Target, a metallopeptidase family protein from a Christensenellaceae bacterium: MNIDCFVSTVENLCQKLPDKIFEGLNLGIGISEEIKLHPKTKKHKAPLYIFGEYRYGIHTGCGILLYYGSFINAYPGISEELLKKKIEETLKHELMHHLETQAGERKLAIADAMRLKGYCDT

Starting binder, a nanobody (VHH): QVQLQESGGGLVQAGGSLRLSCAASGTNLRLHPTGWYRQAPGKEREFVATIGLLNRTNYADSVKGRFTISRDNAKNTVYLQMNSLKPEDTAVYYCAVNLDLGEEPDYWGQGTQVTVSS

Predicted structure:
């Protein structure tokens, strides 16, 4: 799967989801061409890949990063159909983190609403 | 290497409009959240707008309803349409791309001056 196909896959998956899920995701979804390895990956063991990250900050806002390089290197010989399922699983996992963060931030938003409003909407 | 070039700044009367452009090379803006930031003299740089995958957009409260961010993937260019301009919008406007979604964008343009006269 080349990167253009990867992007189209992510876009198609997002189009099937309710728009409300993306509320407050002000940084959106980014795609890195890099391979991301967990810091505990040992030199002589199979790589422990990171496929996605949910990122948030009081000053920066909320976003999701998907690691295209990790997907391509973690699954040699995988069918395109199965790779799309792996992409979907990762995307939904990161979106679940977003929904959990939004639920938790409602309590904080009452106390700090004016300072935080521009980065993460509830 | 990643290069960002802003254009379209200038002097405009309050209530007027401007359209800023940010042409990119060395990166594909389709892949990465891209945005506009501004800095008025003696003030900290502030977030204005971002655009991401599926053209999902976000705006600072101060510009919502007046500014529109958009992207042309074929031209690898991001735009900021600024309507109903106020003197408070006077600043240098920077285009920036955030490759890893860190606290700050990784690459910045040189900026374009926008001056709104009362």
């Amino acid at each position: 799967m080349n990167i253009d196909c990867f992007v189209s896959t992510v876009e198609n998956l997002c189009q099937k989801l309710p728009d409300k899920i993306f509320e407050g995701l002000n940084l959106g979804i980014g795609i890195s061409e890099e391979i991301k390895l967990h810091p505990k990956t040992k030199k002589h063991k199979a790589p422990l890949y990171i496929f996605g990250e949910y990122r948030y900050g009081i000053h920066t806002g909320c976003g999701i990063l998907l690691y295209y390089g990790s997907f391509i290197n973690a699954y040699p010989g995988i069918s395109e159909e199965l790779l799309k399922k792996k992409i979907e699983e990762t995307l939904k996992h990161e979106l679940m983190h977003h929904l959990e963060t939004q639920a938790g931030e409602r309590k904080l938003a009452i106390a700090d609403a004016m300072r935080l409003k521009g980065y993460c909407d509830t | 290497q990643v290069q960002l070039q802003e254009s379209g700044g200038g002097l405009v009367q309050a209530g007027g409009s401007l359209r800023l452009s940010c042409a990119a090379s060395g990166t594909n803006l389709r892949l990465h959240p891209t945005g506009w930031y501004r800095q008025a003299p003696g003030k900290e740089r502030e977030f204005v707008a971002t655009i991401g995958l599926l053209n999902r957009t976000n705006y600072a409260d101060s510009v919502k309803g007046r500014f529109t961010i958009s992207r042309d993937n074929a031209k690898n260019t991001v735009y900021l349409q600024m309507n109903s301009l106020k003197p408070e919008d006077t600043a240098v406007y920077y285009c920036a791309v955030n490759l890893d979604l860190g606290e700050e964008p990784d690459y910045w343009g040189q900026g374009t001056q926008v001056t709104v006269s009362s």

The site centred on the target's N26–I31 loop and strand, flanked by a helix bearing V7, V10 and E11 and by strands bearing R55 and G63–L65. In the binder's CDR1, L31 paired its backbone with that of target I31. CDR2 placed L53 and L54 against the helix, and CDR3 set L101 against target R55 and G63–L65. Residues are numbered sequentially along each chain, not by an antibody scheme.

All structures and binding changes were computed from modelled interfaces, not measured. Each round altered the parent sequence, the best design up to that point, and was compared with it.

In round 1, R30L/L53T made binding less likely, by the model. Binder R30 had formed a salt bridge with target E11, and L53 had rested against target V10, E11, I29 and I31. The variant could not be placed reliably, so lost charge pairing and reduced nonpolar contact were only possible causes.

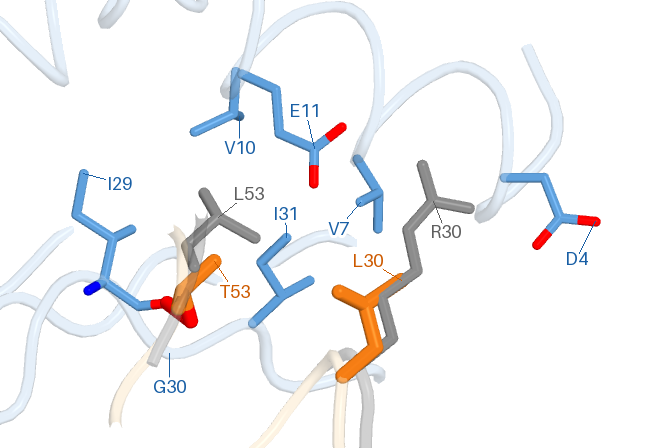
R30L/L53T near target V7, V10, E11 and I31, with old side chains in gray, new ones in orange and target residues in blue. Only one of the repeated predictions is pictured each time, with dashes for its possible hydrogen bonds; the description keeps to bonds found in a majority of the models.

Round 2 tested N98D, which left predicted binding about the same. Neither the amide nor the acid at this CDR3 position made a lasting target contact, and the parent sequence was retained.

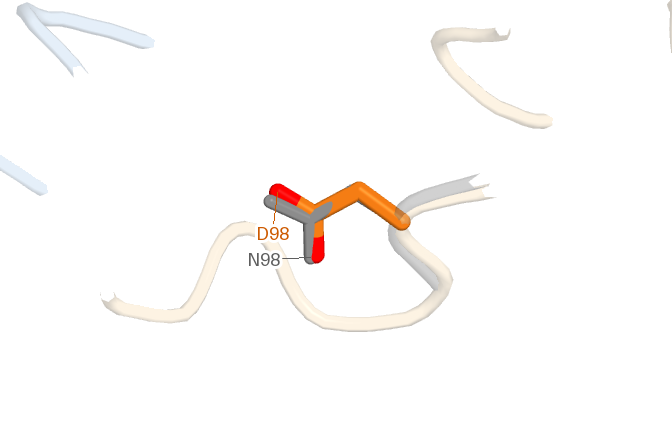
N98D, with no target residue close enough to be drawn.

With P33K/L54F in round 3, the nanobody was predicted to bind more weakly. Binder P33 had touched target L27, and L54 had lain along target E11, C14 and Q15. No dependable pose emerged to show whether the charge beside a leucine or the bulkier ring was responsible.

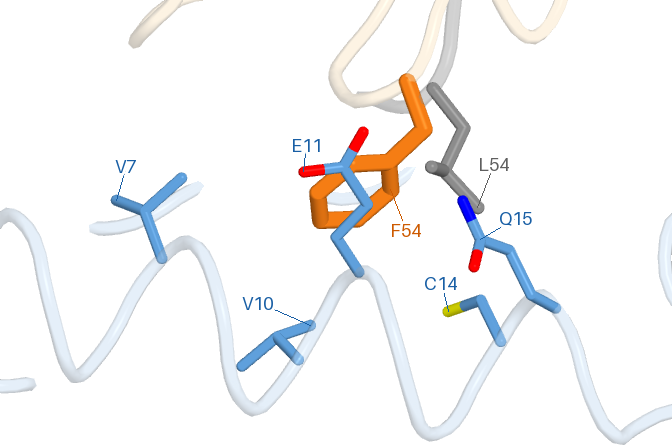
L54F beside target E11, C14 and Q15.

The round 4 variant, L53K/E104Y, was less likely to bind, by the model, and its placement was uncertain. Binder E104 had only grazed target T60, whereas L53 had sat among target V10, I29 and I31. Burying a lysine there may have been costly, although that substitution was not isolated.

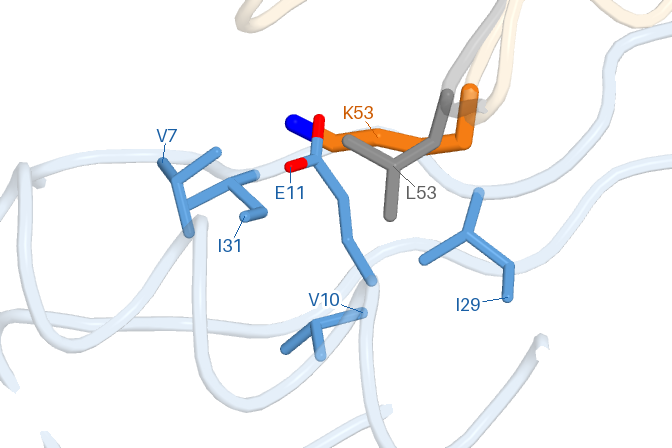
L53K among target V10, E11, I29 and I31.

Round 5 introduced L53I/E104R, with essentially no change in predicted binding. Binder I53 still met target V10, E11 and I29, though not I31, and R104 stayed at the margin of target T60. Position 53 apparently tolerated a hydrophobe of leucine's size. The starting design remained the parent sequence.

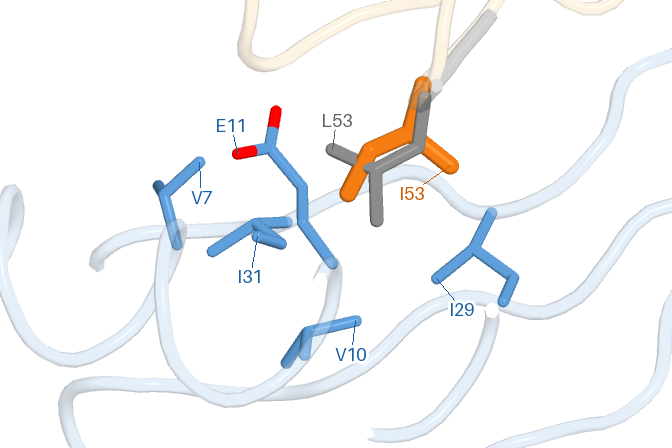
L53I facing target V10, E11, I29 and I31.

In round 6, L101M left the nanobody about as likely to bind, by the model, and was not kept. Methionine preserved leucine's contacts with target R55 and G63–L65 and also reached I29, suggesting that a flexible nonpolar chain could fill the same space.

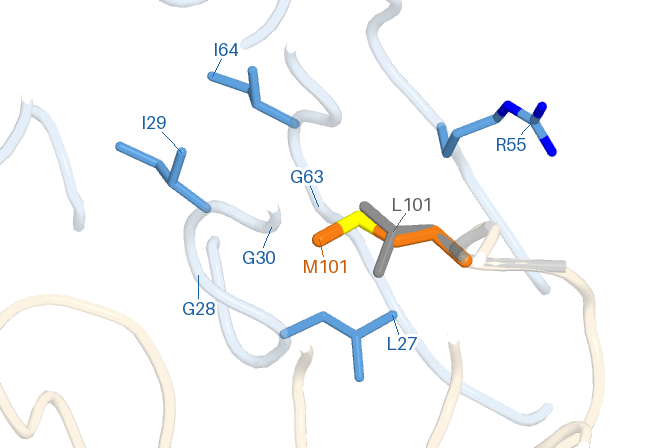
L101M near target I29, R55, G63 and I64.

L99R/E104R, in round 7, was predicted to bind far more tightly and became the parent sequence. The contacts did little to explain this. Binder position 99 still only brushed target L65, and R104 had no steady partner. Elsewhere, R30 gained a hydrogen bond to target S8 and L101 lost contact with target R55. The neutral pairing of E104R in round 5 pointed toward L99R without isolating it.

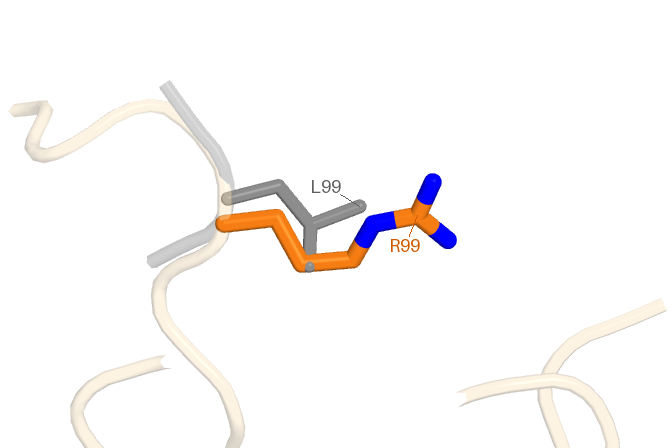
L99R, with no target residue near enough to appear.

Round 8 combined P33L/R99Y, which weakened predicted binding and was discarded. Binder L33 met target L27 more fully than proline had in this parent sequence, while Y99, like arginine, only skimmed target L65. These contacts offered no clear cause.

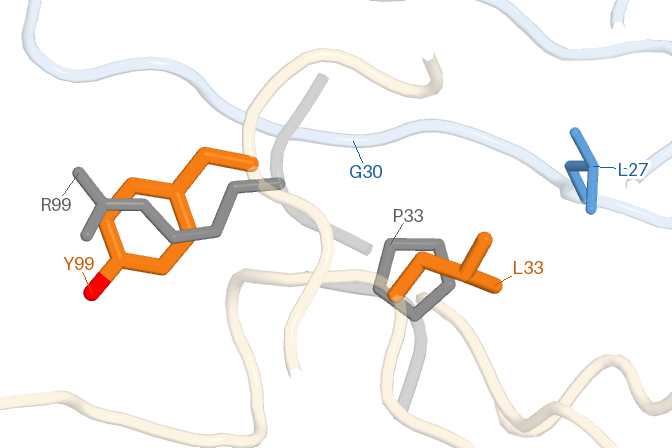
P33L/R99Y with target L27 and G30.

D100E/G102S made binding more likely in round 9, by the model, and both substitutions were carried forward. Binder E100 kept the backbone hydrogen bond to target R55, though it approached the like-charged target E34. S102 added a faint contact with target T60. The longer acid may have suited the nearby arginine, but the two effects were not separated.

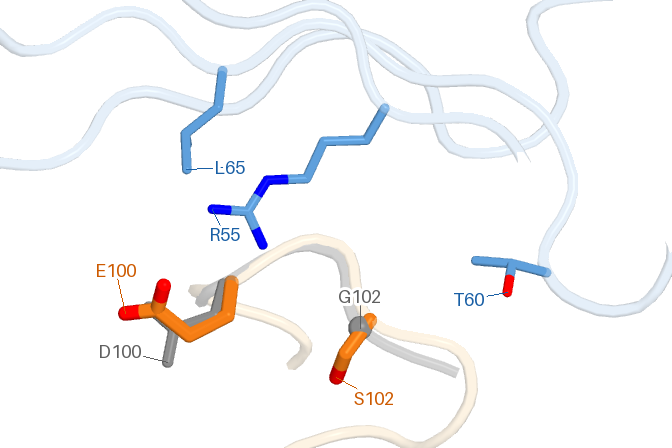
D100E/G102S beside target R55, T60 and L65.

In round 10, L101W/S102R was predicted to bind far more weakly. Binder L101 had fitted against target R55 and G63–L65, with S102 at the edge of target T60. Tryptophan may have been too large, or the arginine repelled by target R55, but no reliable pose was available to check.

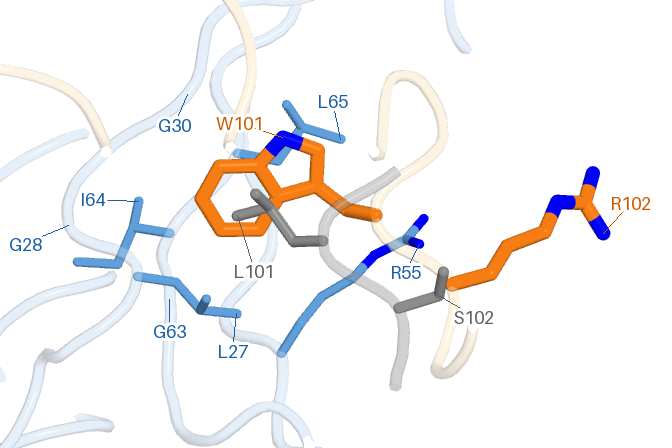
L101W/S102R near target R55, G63, I64 and L65.

Round 11 tested P33L alone, which tightened predicted binding and entered the parent sequence. Leucine retained proline's contact with target L27, binder L101 now reached that residue too, and H32 regained a hydrogen bond to the backbone of target I31. A fuller nonpolar cluster was a plausible cause. The result also cast suspicion on R99Y in round 8, although the background differed.

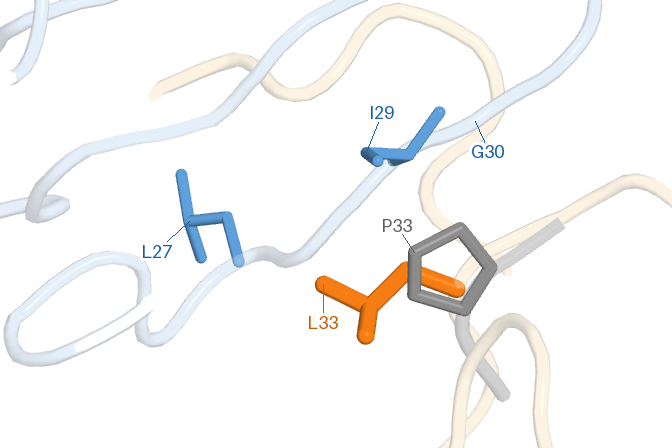
P33L next to target L27, I29 and G30.

With N58P in round 12, binding was less likely, by the model. Binder N58 had hydrogen-bonded to the backbone of target N26, whereas proline, which has no donor, hardly reached that residue. Binder L54 also shifted from target E11 and Q15 toward C14, F22 and G28. The lost bond probably mattered in this background.

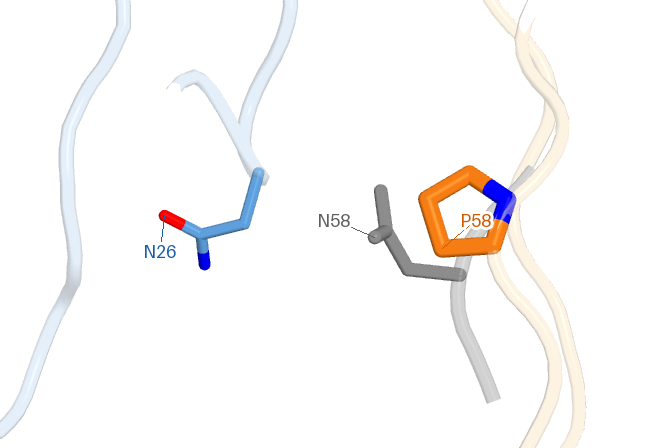
N58P beside target N26.

The round 13 pair, G52N/R99Y, was predicted to bind much more weakly. Binder N52 reached target G28, where glycine had made no stable contact, and Y99 stayed marginal to target L65. Binder R30 lost a salt bridge to target D4 and its hydrogen bond to target S8, while L53 and L54 shifted along the helix. The contacts did not single out either substitution.

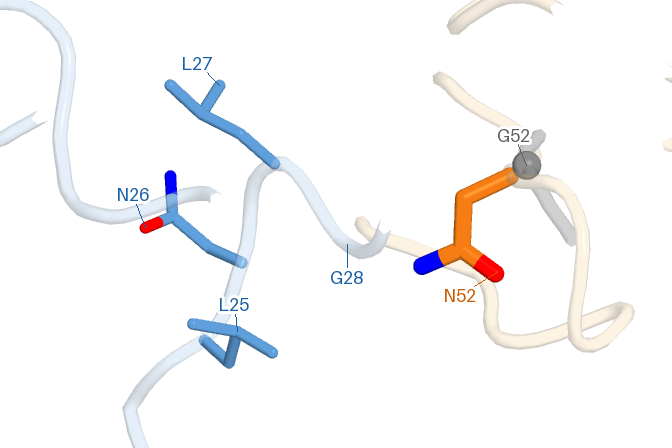
G52N near target L25, N26, L27 and G28.

Round 14 brought L101R/E103A, which the model rated far less likely to bind. Binder R101 hydrogen-bonded to the backbone of target L27 and I29 but gave up leucine's contacts with target R55 and G63–L65. H32 also lost its bond to target I31. Because A103 still met target T60, the vacated nonpolar patch seemed the likelier cause.

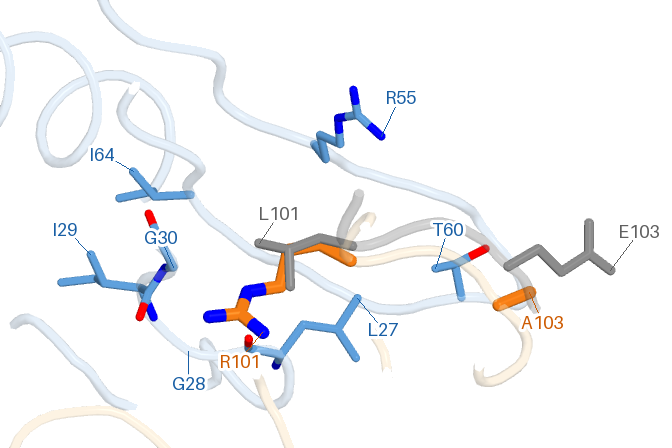
L101R/E103A with target L27, I29, R55 and T60.

In round 15, R56I/R99Y weakened predicted binding. Binder position 56 traded target F22 for G28, and Y99 again scarcely met target L65. Binder R30 lost its bond to target S8, and L101 drew away from target L27. Every variant carrying R99Y had fallen behind, which implicated it without proof.

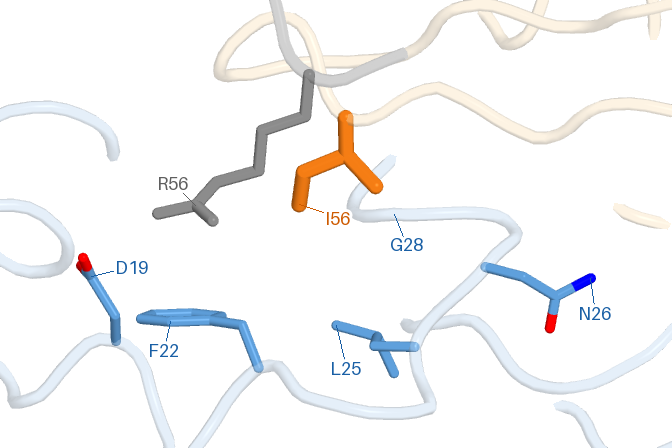
R56I near target F22, N26 and G28.

L29F/E100G, in round 16, was predicted to bind far more weakly. Binder position 29 had no regular target contact with either side chain. E100, however, had held target R55 through a backbone hydrogen bond and a salt bridge, while glycine merely brushed target L65. Losing those links, and perhaps loosening CDR3, was a reasonable explanation.

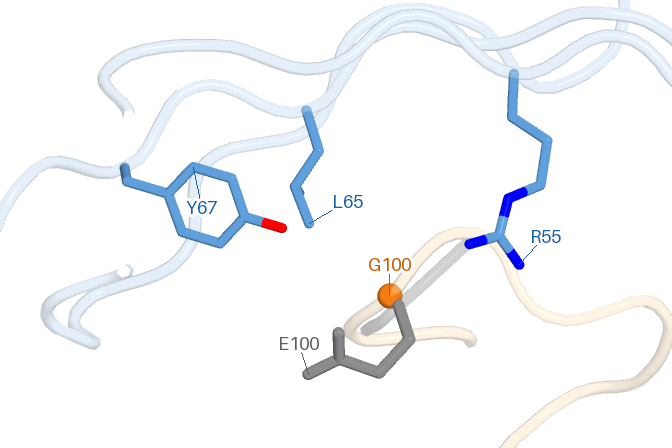
E100G beside target R55, L65 and Y67.

Round 17 combined H32M/T50L/E103Q and made binding much less likely, by the model. Binder L50 gained contact with target L27 and Q103 kept target T60, but M32 lost histidine's hydrogen bond to the backbone of target I31. Binder L31's pairing with that backbone also disappeared, as did E100's salt bridge to target R55. These polar losses probably outweighed the added packing.

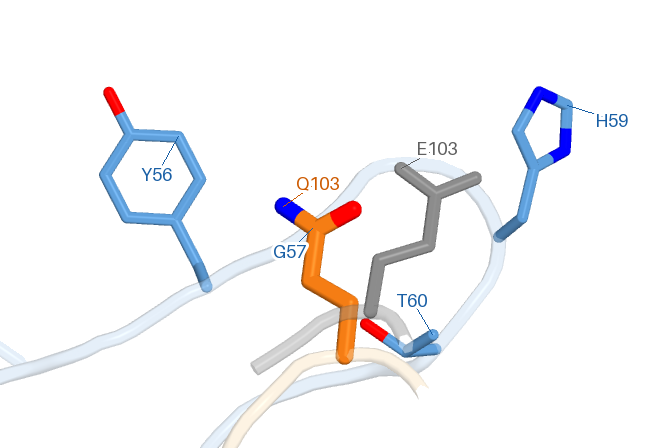
E103Q near target H59 and T60.

With L101E/E103T in round 18, the nanobody was predicted to bind far more weakly, and the parent sequence was kept. Binder L101 had nestled against target L27, R55 and G63–L65, and E103 had rested on target T60. An acid at position 101 was probably ill suited to that largely nonpolar patch, even with target R55 nearby. The variant gave no trustworthy pose, however, and a contribution from E103T could not be excluded.

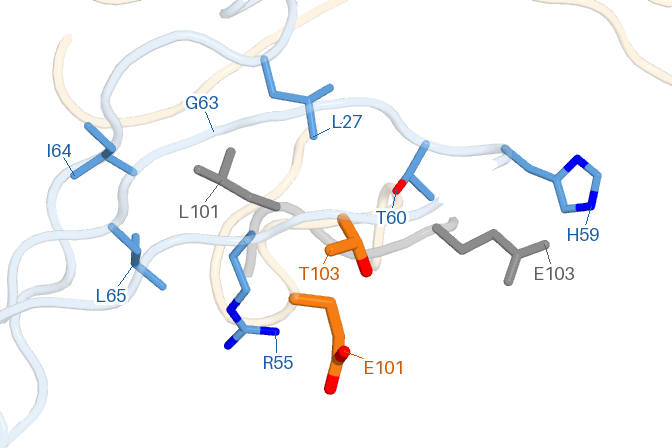
L101E/E103T laid onto the parent sequence's pose, near target L27, R55, T60 and G63–L65.

In round 19, G52N/R56I/N58P was predicted to bind more tightly and was adopted. Binder N52 hydrogen-bonded to the backbone of target N26 and L27 and lay against target L27 and G28. Binder position 56 moved from target F22 to N26, which P58 also contacted. Each substitution had earlier appeared in a variant predicted to bind more weakly. Together they seemed to cooperate, with N52 taking over the backbone bonding that N58 had supplied.

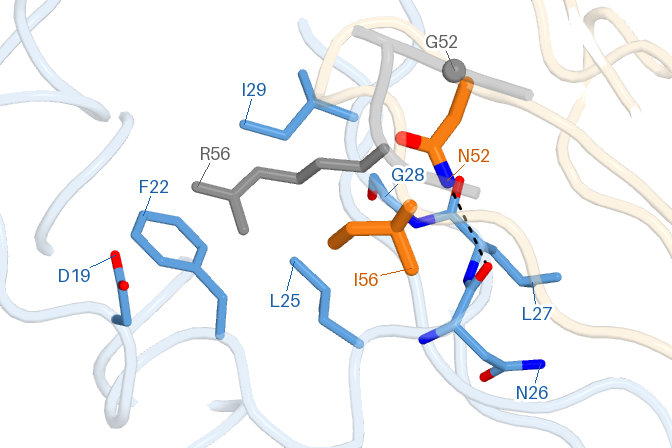
G52N/R56I beside target F22, N26, L27 and G28.

The best design overall carried P33L/G52N/R56I/N58P/L99R/D100E/G102S/E104R. It had a confidently modelled interface and was predicted to bind far more tightly than the starting nanobody.

Final sequence: QVQLQESGGGLVQAGGSLRLSCAASGTNLRLHLTGWYRQAPGKEREFVATINLLNITPYADSVKGRFTISRDNAKNTVYLQMNSLKPEDTAVYYCAVNRELSERPDYWGQGTQVTVSS

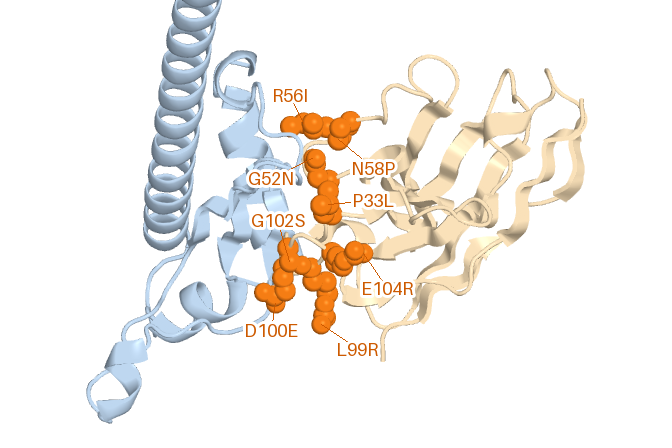
The final complex, with the target in pale blue, the binder in pale orange and side chains that differ from the start as orange spheres.

For this target, the predictions favored medium-sized nonpolar side chains at the core of the interface. These were leucine or isoleucine at binder position 53, between the target's helix and I29, leucine or methionine at 101, against target G63–L65, and leucine at 33, against target L27. Binder L54 extended this surface to target C14 and F22.

Around that core, the favored designs kept polar anchors: binder L31's backbone paired with target I31, R30 with target E11, and E100 with target R55. The backbone at target N26 appeared to need a donor, either binder N58 or, better, N52 accompanied by I56 and P58. Arginines at binder positions 99 and 104 were favored as a pair, for reasons the contacts did not reveal.

The predictions disfavored variants with a polar or charged residue at binder position 53, a charged or very bulky one at 101, tyrosine at 99, glycine at 100, or broken pairing with target I31, although each was seen only in variants with several substitutions.